Client: The target is a VapC family toxin from Actinomycetota, of a type II toxin-antitoxin system, and the binder is a nanobody, numbered sequentially along its chain.

Target: MIGGRVLDSTAVRAIASGESEYAAALLAVATELGITLAVPATALEEAWRWSTPAERPWLELLAQASPVVVIDLDSVAARETGLLASDTGHPQTEPATAQSVAVALQRDWPVVTRYPDAVLLLSSKVRTETIP

Starting design: QVQLQESGGGLVQAGDSLRLSCTTSGSTSSIVLIGWFRQAPGEEREFGASITSGGSTYYADSVKGRFTISRDNAKNTVYLQMNSLKAEDTAVYYCAAVDVRAEDYLGEYNYWGQGTQVTVSS

The two are predicted to dock like this:
Amino acid sequence: MIGGRVLDSTAVRAIASGESEYAAALLAVATELGITLAVPATALEEAWRWSTPAERPWLELLAQASPVVVIDLDSVAARETGLLASDTGHPQTEPATAQSVAVALQRDWPVVTRYPDAVLLLSSKVRTETIP
Amino acid sequence: QVQLQESGGGLVQAGDSLRLSCTTSGSTSSIVLIGWFRQAPGEEREFGASITSGGSTYYADSVKGRFTISRDNAKNTVYLQMNSLKAEDTAVYYCAAVDVRAEDYLGEYNYWGQGTQVTVSS
Repeated sequence: MIGGRVLDSTAVRAIASGESEYAAALLAVATELGITLAVPATALEEAWRWSTPAERPWLELLAQASPVVVIDLDSVAARETGLLASDTGHPQTEPATAQSVAVALQRDWPVVTRYPDAVLLLSSKVRTETIP
Repeated sequence: QVQLQESGGGLVQAGDSLRLSCTTSGSTSSIVLIGWFRQAPGEEREFGASITSGGSTYYADSVKGRFTISRDNAKNTVYLQMNSLKAEDTAVYYCAAVDVRAEDYLGEYNYWGQGTQVTVSS
């Protein structure tokens, strides 16, 4: 399926760290095949917040990479993201996880994540691709 | 192909300054990131500083405030100005570059220089 993928903060950091061959291959394949990698702005913010200095140039380059589209959190998206966490009974969920699930449901795309259980707590309908 | 050559290493005293140079040659138009790393004997290679093609700079905490990375595009050269040197800065310093055309280019530097020794005596 050509479609797209949503990258949560763990996927963004996996690419930026250089420690995941899976994440690097995903970026290369997405570039070659024109697969969109949607990065929620909150996932990017969380990746920056926890970044090591060595990871920071990679976060800059990732946000500019050709298959990557950063998804803003405008007022409509903020409401939908917040209500997703509240309505599922998980209002303490990090904004990056909630926006990732919200974008994935809107686009019918899987979430690429190290922690599929956290994603699935917010939606049984969303698909996940687990980073090993 | 891209080649990197470091220069400017040497023996200095603690408190001194030293400027390293990294000159790139070959097909350099696709280089998006140049970094400086260092490796002391028996230790793993450590990130020091980097500069992106957009001009952003990033520094390891251990060197922030003392080291400055800069670029002269006309000379295809990136500099590492090292001030207030300490004995713990003693290492082989490597420059490394990222070519955006390399497969899997994010997350890892594709080209490495041979290194230049910096020794800081107390």

How does it sit?

Consultant: Against a mostly helical surface. The binder's Val32 and Leu33 in CDR1, with Val98, Leu106 and Tyr109 in CDR3, cover a hydrophobic patch around target Trp58 and Leu61. From CDR2, Thr52, Ser56 and Tyr58 hydrogen-bond to target Glu60, while framework Phe47 rests on target Pro53 and Ala54. Every structure and outcome here is a computed prediction, not an assay result.

Client: Take S56V/G107S. The binder's Ser56 bonds to target Glu60, and Gly107 in CDR3 grazes the target around Ile15 and Trp58. Does this candidate outperform the starting design, our incumbent?

Consultant: No, it is predicted to underperform badly, with no reliable pose. Valine cannot donate serine's hydrogen bond, which may matter, though either mutation could be responsible.

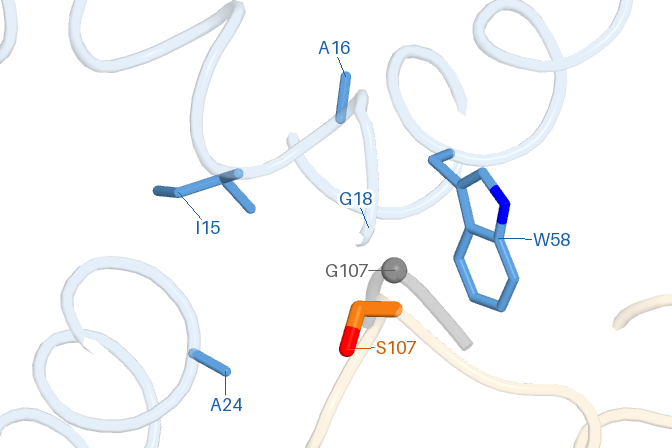
G107S near target Ile15, Ala16, Gly18 and Trp58, with the old side chain gray, the new one orange and target residues blue. Dashes in these pictures mark polar contacts in a single prediction; the text goes by what most predictions agree on, which may be fewer bonds.

Client: What would you expect from S50N/Y59N? Both are in CDR2, where Ser50 brushes target Pro57 and Tyr59 brushes target Pro53.

Consultant: Probably much weaker binding. No convincing complex emerges, and such faint original contacts don't explain why.

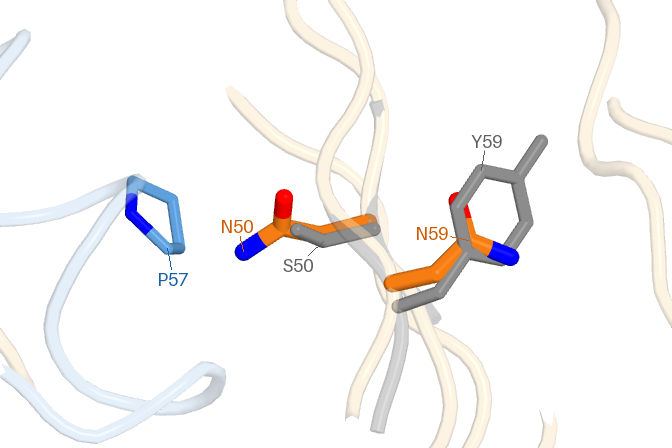
S50N/Y59N overlaid on the incumbent's pose, beside target Pro57.

Client: Leu33 lies against target Pro57, Trp58 and Leu61, and Thr52 bonds to target Glu60. Does L33K/T52V raise, lower or preserve binding?

Consultant: It lowers predicted binding sharply, leaving the placement uncertain. Lysine brings charge to a greasy patch and valine removes a hydroxyl, so both are plausible culprits.

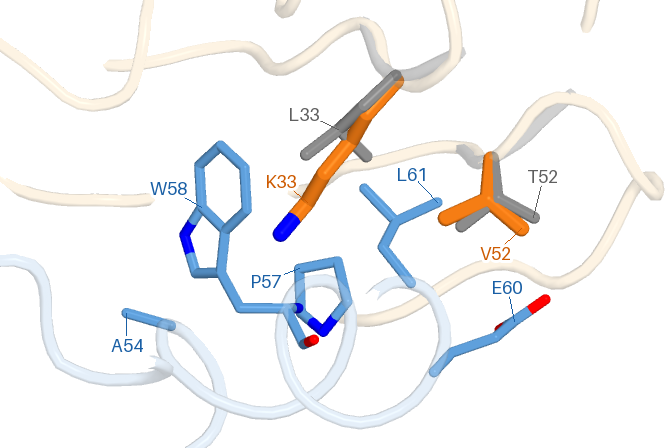
L33K/T52V overlaid on the incumbent's pose, near target Pro57, Trp58, Glu60 and Leu61.

Client: What is the expected outcome of S56K/D104F? Ser56 bonds to target Glu60, and Asp104 in CDR3 skims target Ala24 and Ala28.

Consultant: Probably greatly diminished binding. Lys56 forms a salt bridge with Glu60, and binder Tyr105 gains contact with Ala24, but Phe104 only grazes target Trp58. Meanwhile, Thr52 loses Glu60 and Leu106 loses target Leu61. One new charge pair apparently cannot repay the disturbance around it.

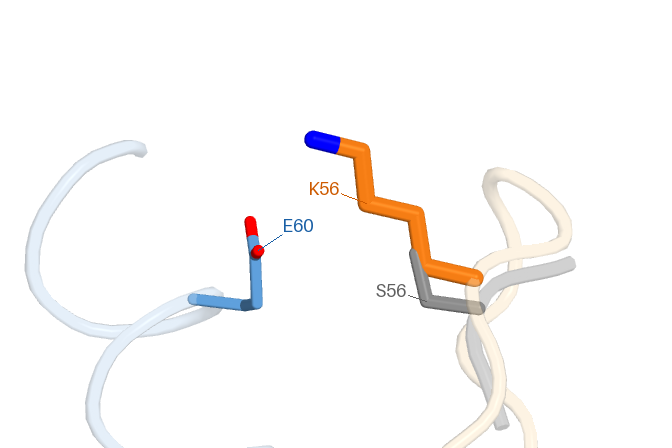
S56K beside target Glu60.

Client: Thr52 and Tyr58 both bond to target Glu60, and Tyr58 also leans on target Trp48, Arg56 and Pro57. Does T52Q/Y58G favour binding or disfavour it?

Consultant: The prediction strongly disfavours it and offers no dependable pose. Glycine gives up the whole aromatic ring, and glutamine may be too long to replace threonine's bond.

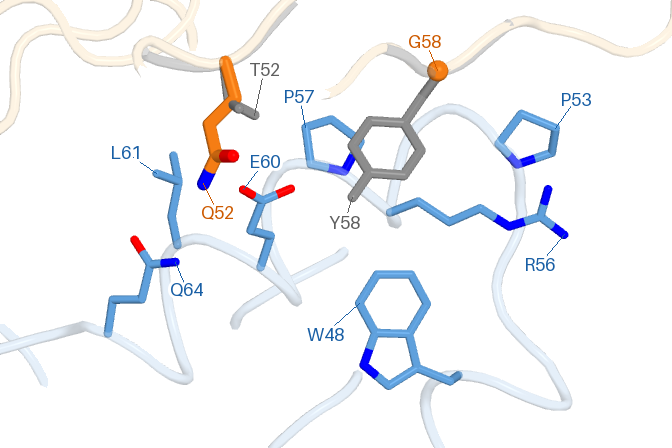
T52Q/Y58G overlaid on the incumbent's pose, near target Trp48, Arg56, Pro57 and Glu60.

Client: Would L33S/Y59E be expected to raise or lower binding? Leu33 covers target Pro57, Trp58 and Leu61, while Tyr59 hardly reaches target Pro53.

Consultant: Lower it greatly, most likely, with no settled binding mode. Small, polar serine probably leaves that hydrophobic surface poorly covered, though the glutamate may contribute.

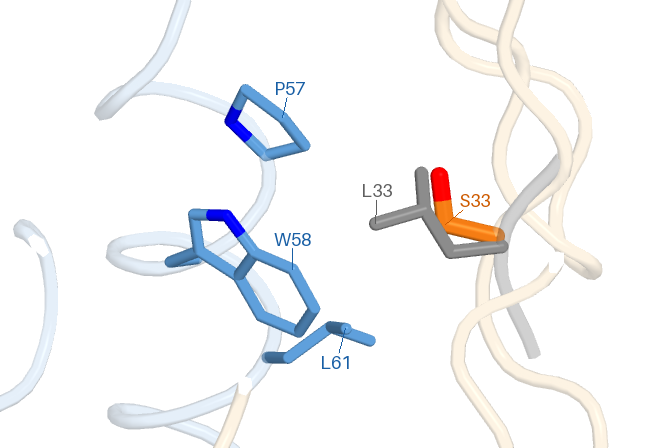
L33S overlaid on the incumbent's pose, near target Pro57, Trp58 and Leu61.

Client: Tyr59 skims target Pro53, and Gly107 skims target Ile15 through Gly18 and Trp58. Is it fair to say Y59F/G107Q outperforms the incumbent?

Consultant: No, predicted performance is on par, so the starting design stays. Phe59 keeps the faint contact, Gln107 meets target Ala24, and Thr52 picks up target Pro57. Evidently neither that hydroxyl nor that glycine is indispensable.

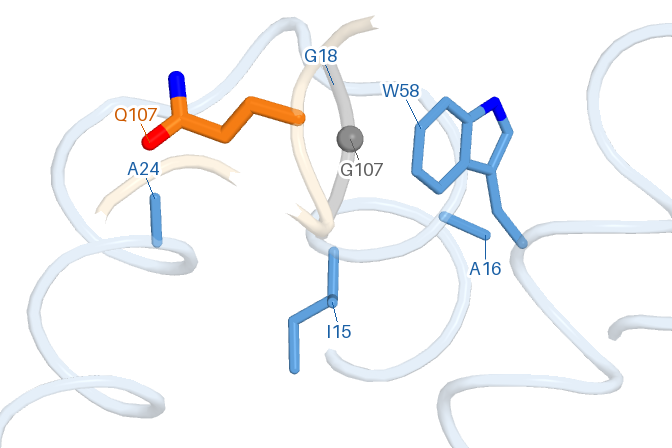
G107Q near target Ile15, Gly18, Ala24 and Trp58.

Client: What might G54R/E108K do to binding, if anything? Gly54 in CDR2 has no lasting target contact, and Glu108 in CDR3 just brushes target Trp58.

Consultant: Probably strengthen it, and this becomes the incumbent. Arg54 reaches target Gln64, while Lys108 still only brushes Trp58. The added contact may help, as may extra positive charge near a site containing glutamates, but the two mutations' shares can't be separated.

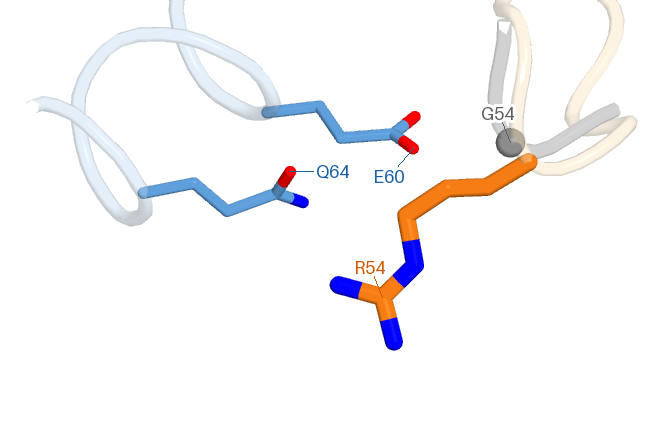
G54R near target Glu60 and Gln64.

Client: In CDR3, Tyr105 lightly touches target Trp58 and Ala65, and Lys108 lightly touches Trp58. Does Y105F/K108L raise, lower or preserve binding?

Consultant: It lowers it substantially in the prediction. Phe105 settles against target Leu27, and Leu108 grazes target Gly18 and Trp58. Those contacts don't account for the drop, although losing a charge and a hydroxyl might.

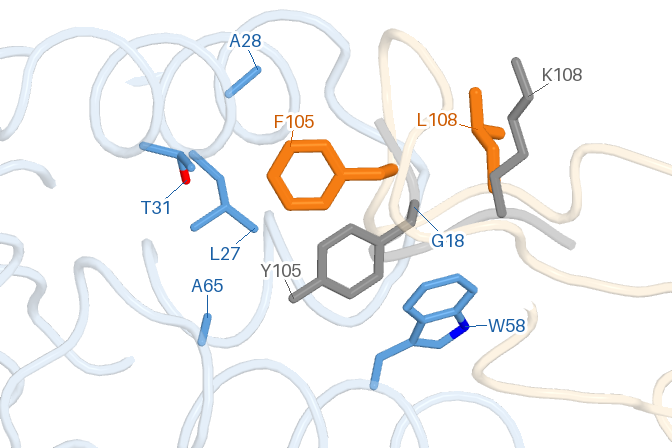
Y105F/K108L near target Gly18, Leu27, Trp58 and Ala65.

Client: What outcome do you expect for L33V/L106T? Leu33 sits on target Pro57, Trp58 and Leu61, and Leu106 nestles among target Ile15, Leu27, Trp58, Leu61 and Leu62.

Consultant: Probably severely diminished binding, without a trustworthy pose. Both replacements are shorter and branch close to the backbone, so they may fail to fill the space the leucines occupy. Threonine also brings a hydroxyl into oily surroundings.

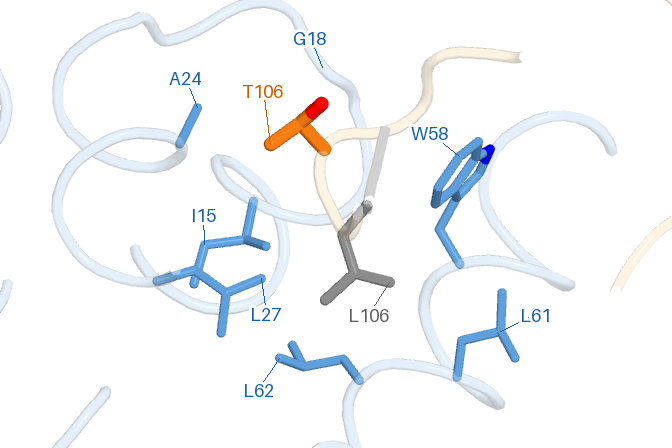
L106T among target Ile15, Leu27, Trp58, Leu61 and Leu62.

Client: Val98 and Tyr109 both press against target Trp58. Does V98I/Y109L favour or disfavour binding?

Consultant: It is predicted to disfavour it heavily, and no clear pose appears. Both residues remain hydrophobic, which suggests shape matters around the tryptophan. Isoleucine may crowd it, or leucine may be a poor substitute for a flat ring.

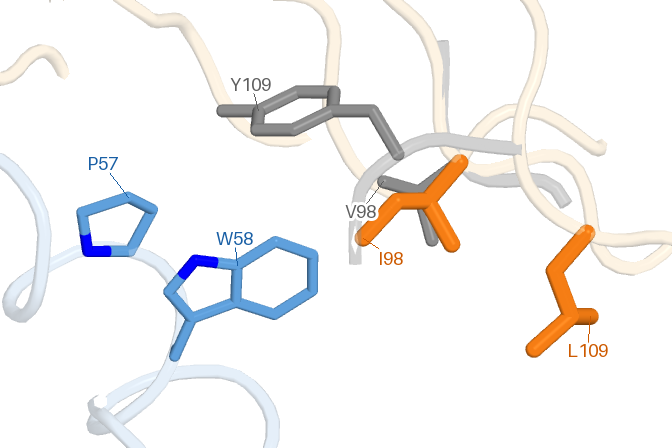
V98I/Y109L overlaid on the incumbent's pose, near target Pro57 and Trp58.

Client: Thr52 bonds to target Glu60, and Leu106 fills the hollow between target Ile15, Leu27, Trp58, Leu61 and Leu62. Relative to the incumbent, would T52H/L106E raise or lower binding?

Consultant: Lower it by a wide margin, most likely, with the binder's position unresolved. Burying glutamate among nonpolar side chains should be costly, and histidine may be too bulky beside Glu60.

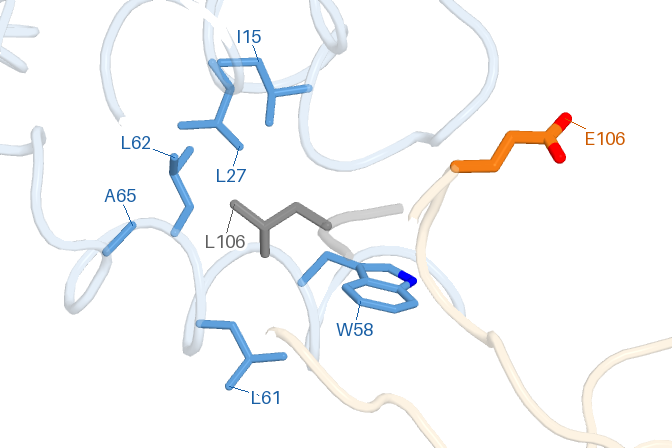
L106E overlaid on the incumbent's pose, among target Ile15, Leu27, Trp58, Leu61 and Leu62.

Client: Tyr58 bonds to target Glu60 and rests on target Trp48, Arg56 and Pro57, while Asp104 skims target Ala24 and Ala28. Does Y58F/D104G outperform the incumbent?

Consultant: No, it is predicted to underperform. Phe58 keeps the ring contacts and touches Glu60 but cannot hydrogen-bond to it. Thr52 loses Glu60 too, and Gly104 only grazes Ala24. The tyrosine hydroxyl may help organise that polar cluster, though the glycine's effect is unknown.

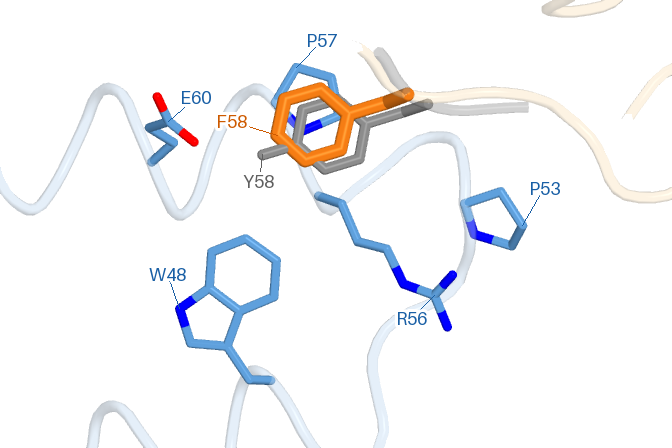
Y58F near target Trp48, Arg56, Pro57 and Glu60.

Client: What would you expect from L33D/Y58F? Leu33 covers target Pro57, Trp58 and Leu61, and Tyr58 pairs its ring contacts with that Glu60 bond.

Consultant: Probably far weaker binding. The modelled pose changes, putting Asp33 against target Ala28 and Phe58 against target Leu27 and Ala28. Since Phe58 keeps its place in the previous candidate, I suspect the aspartate, whose charge suits the original hydrophobic patch poorly.

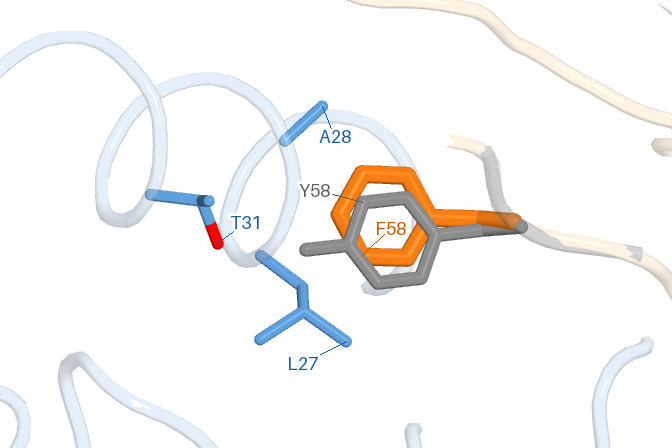
Y58F near target Leu27, Ala28 and Thr31, with the incumbent overlaid on the candidate's pose.

Client: In CDR3, Ala102 makes no consistent target contact, and Asp104 skims target Ala24 and Ala28. Does A102R/D104K raise, lower or preserve binding?

Consultant: It raises predicted binding and becomes the incumbent, retaining G54R/E108K. Lys104 forms a salt bridge with target Glu21 and lies along target Ala24 and Ala25. Lysine suits the spot, with a hydrocarbon stem for the alanines and a positive tip for the glutamate. That is the likeliest explanation, although Arg102, still without steady contact, could help through its charge.

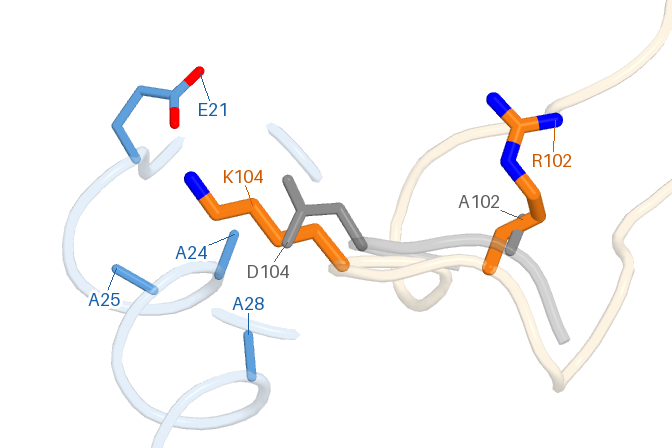
A102R/D104K near target Glu21, Ala24, Ala25 and Ala28.

Client: Neither Ile34 in CDR1 nor Val100 in CDR3 steadily touches the target. What is the expected outcome of I34V/V100L?

Consultant: Probably unchanged binding, so the incumbent stays. Neither replacement gains a steady contact. Elsewhere, Thr52 gains target Pro57 and Tyr105 gains target Ala24, but Lys104 slips off Ala24 and Ala25, and binder Lys64 approaches the similarly charged target Arg56. These shifts may cancel.

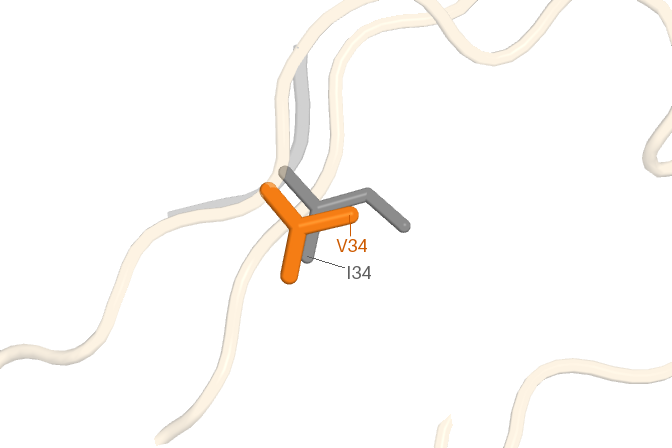
I34V, with no target residue close enough to be drawn.

Client: Thr52 bonds to target Glu60, and Tyr109 leans on target Trp58. Does T52I/Y109S favour binding or disfavour it?

Consultant: The prediction disfavours it markedly and yields no credible pose. Isoleucine lacks the hydroxyl and serine lacks the ring, so the candidate probably weakens both the polar and hydrophobic anchors.

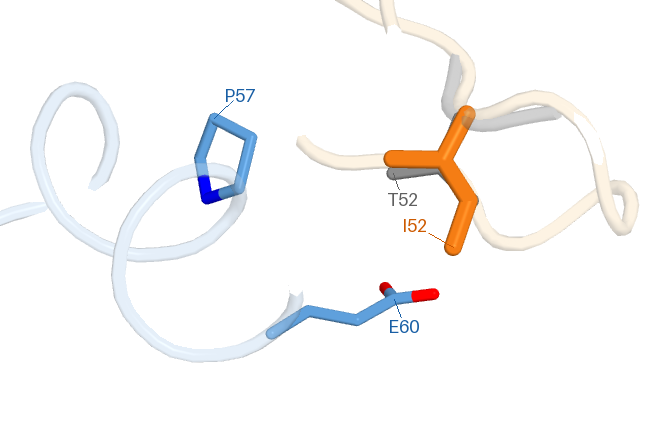
T52I overlaid on the incumbent's pose, near target Pro57 and Glu60.

Client: Which design comes out best overall?

Consultant: The one carrying G54R/A102R/D104K/E108K, predicted to bind far better than the start. Its confidently modelled interface keeps the original core and adds the Lys104 contacts. Arg54 also hydrogen-bonds to target Gln64, and Ser50 rests on target Pro57.

Final design: QVQLQESGGGLVQAGDSLRLSCTTSGSTSSIVLIGWFRQAPGEEREFGASITSRGSTYYADSVKGRFTISRDNAKNTVYLQMNSLKAEDTAVYYCAAVDVRREKYLGKYNYWGQGTQVTVSS

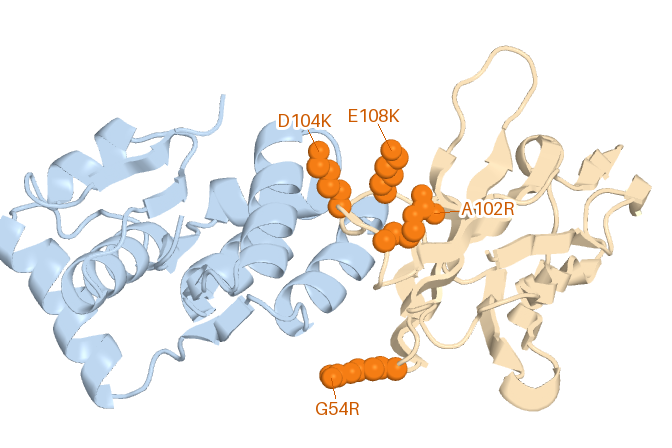
The whole final complex, with the target pale blue, the binder pale orange and side chains that differ from the start as orange spheres.

Client: So what does this target want from a binder?

Consultant: The predictions favour closely fitted hydrophobic side chains around target Trp58 and Leu61: leucines at binder positions 33 and 106, supported by Val32, Val98 and the ring of Tyr109. At target Glu60 they favour hydroxyl donors, namely compact Thr52 and Ser56, plus Tyr58, whose ring also covers target Trp48, Arg56 and Pro57.

The predicted gains come at the rim, with long, positively charged side chains: binder Arg54 toward target Gln64, and Lys104 toward target Glu21. Arg102 and Lys108 accompany them, with less evident roles. Because all mutations come in pairs, individual assignments remain inferences.

The predictions argue against shrinking the core leucines or making them polar or charged, reshaping the contacts with target Trp58, and trading away the hydroxyls around target Glu60, even for a salt bridge.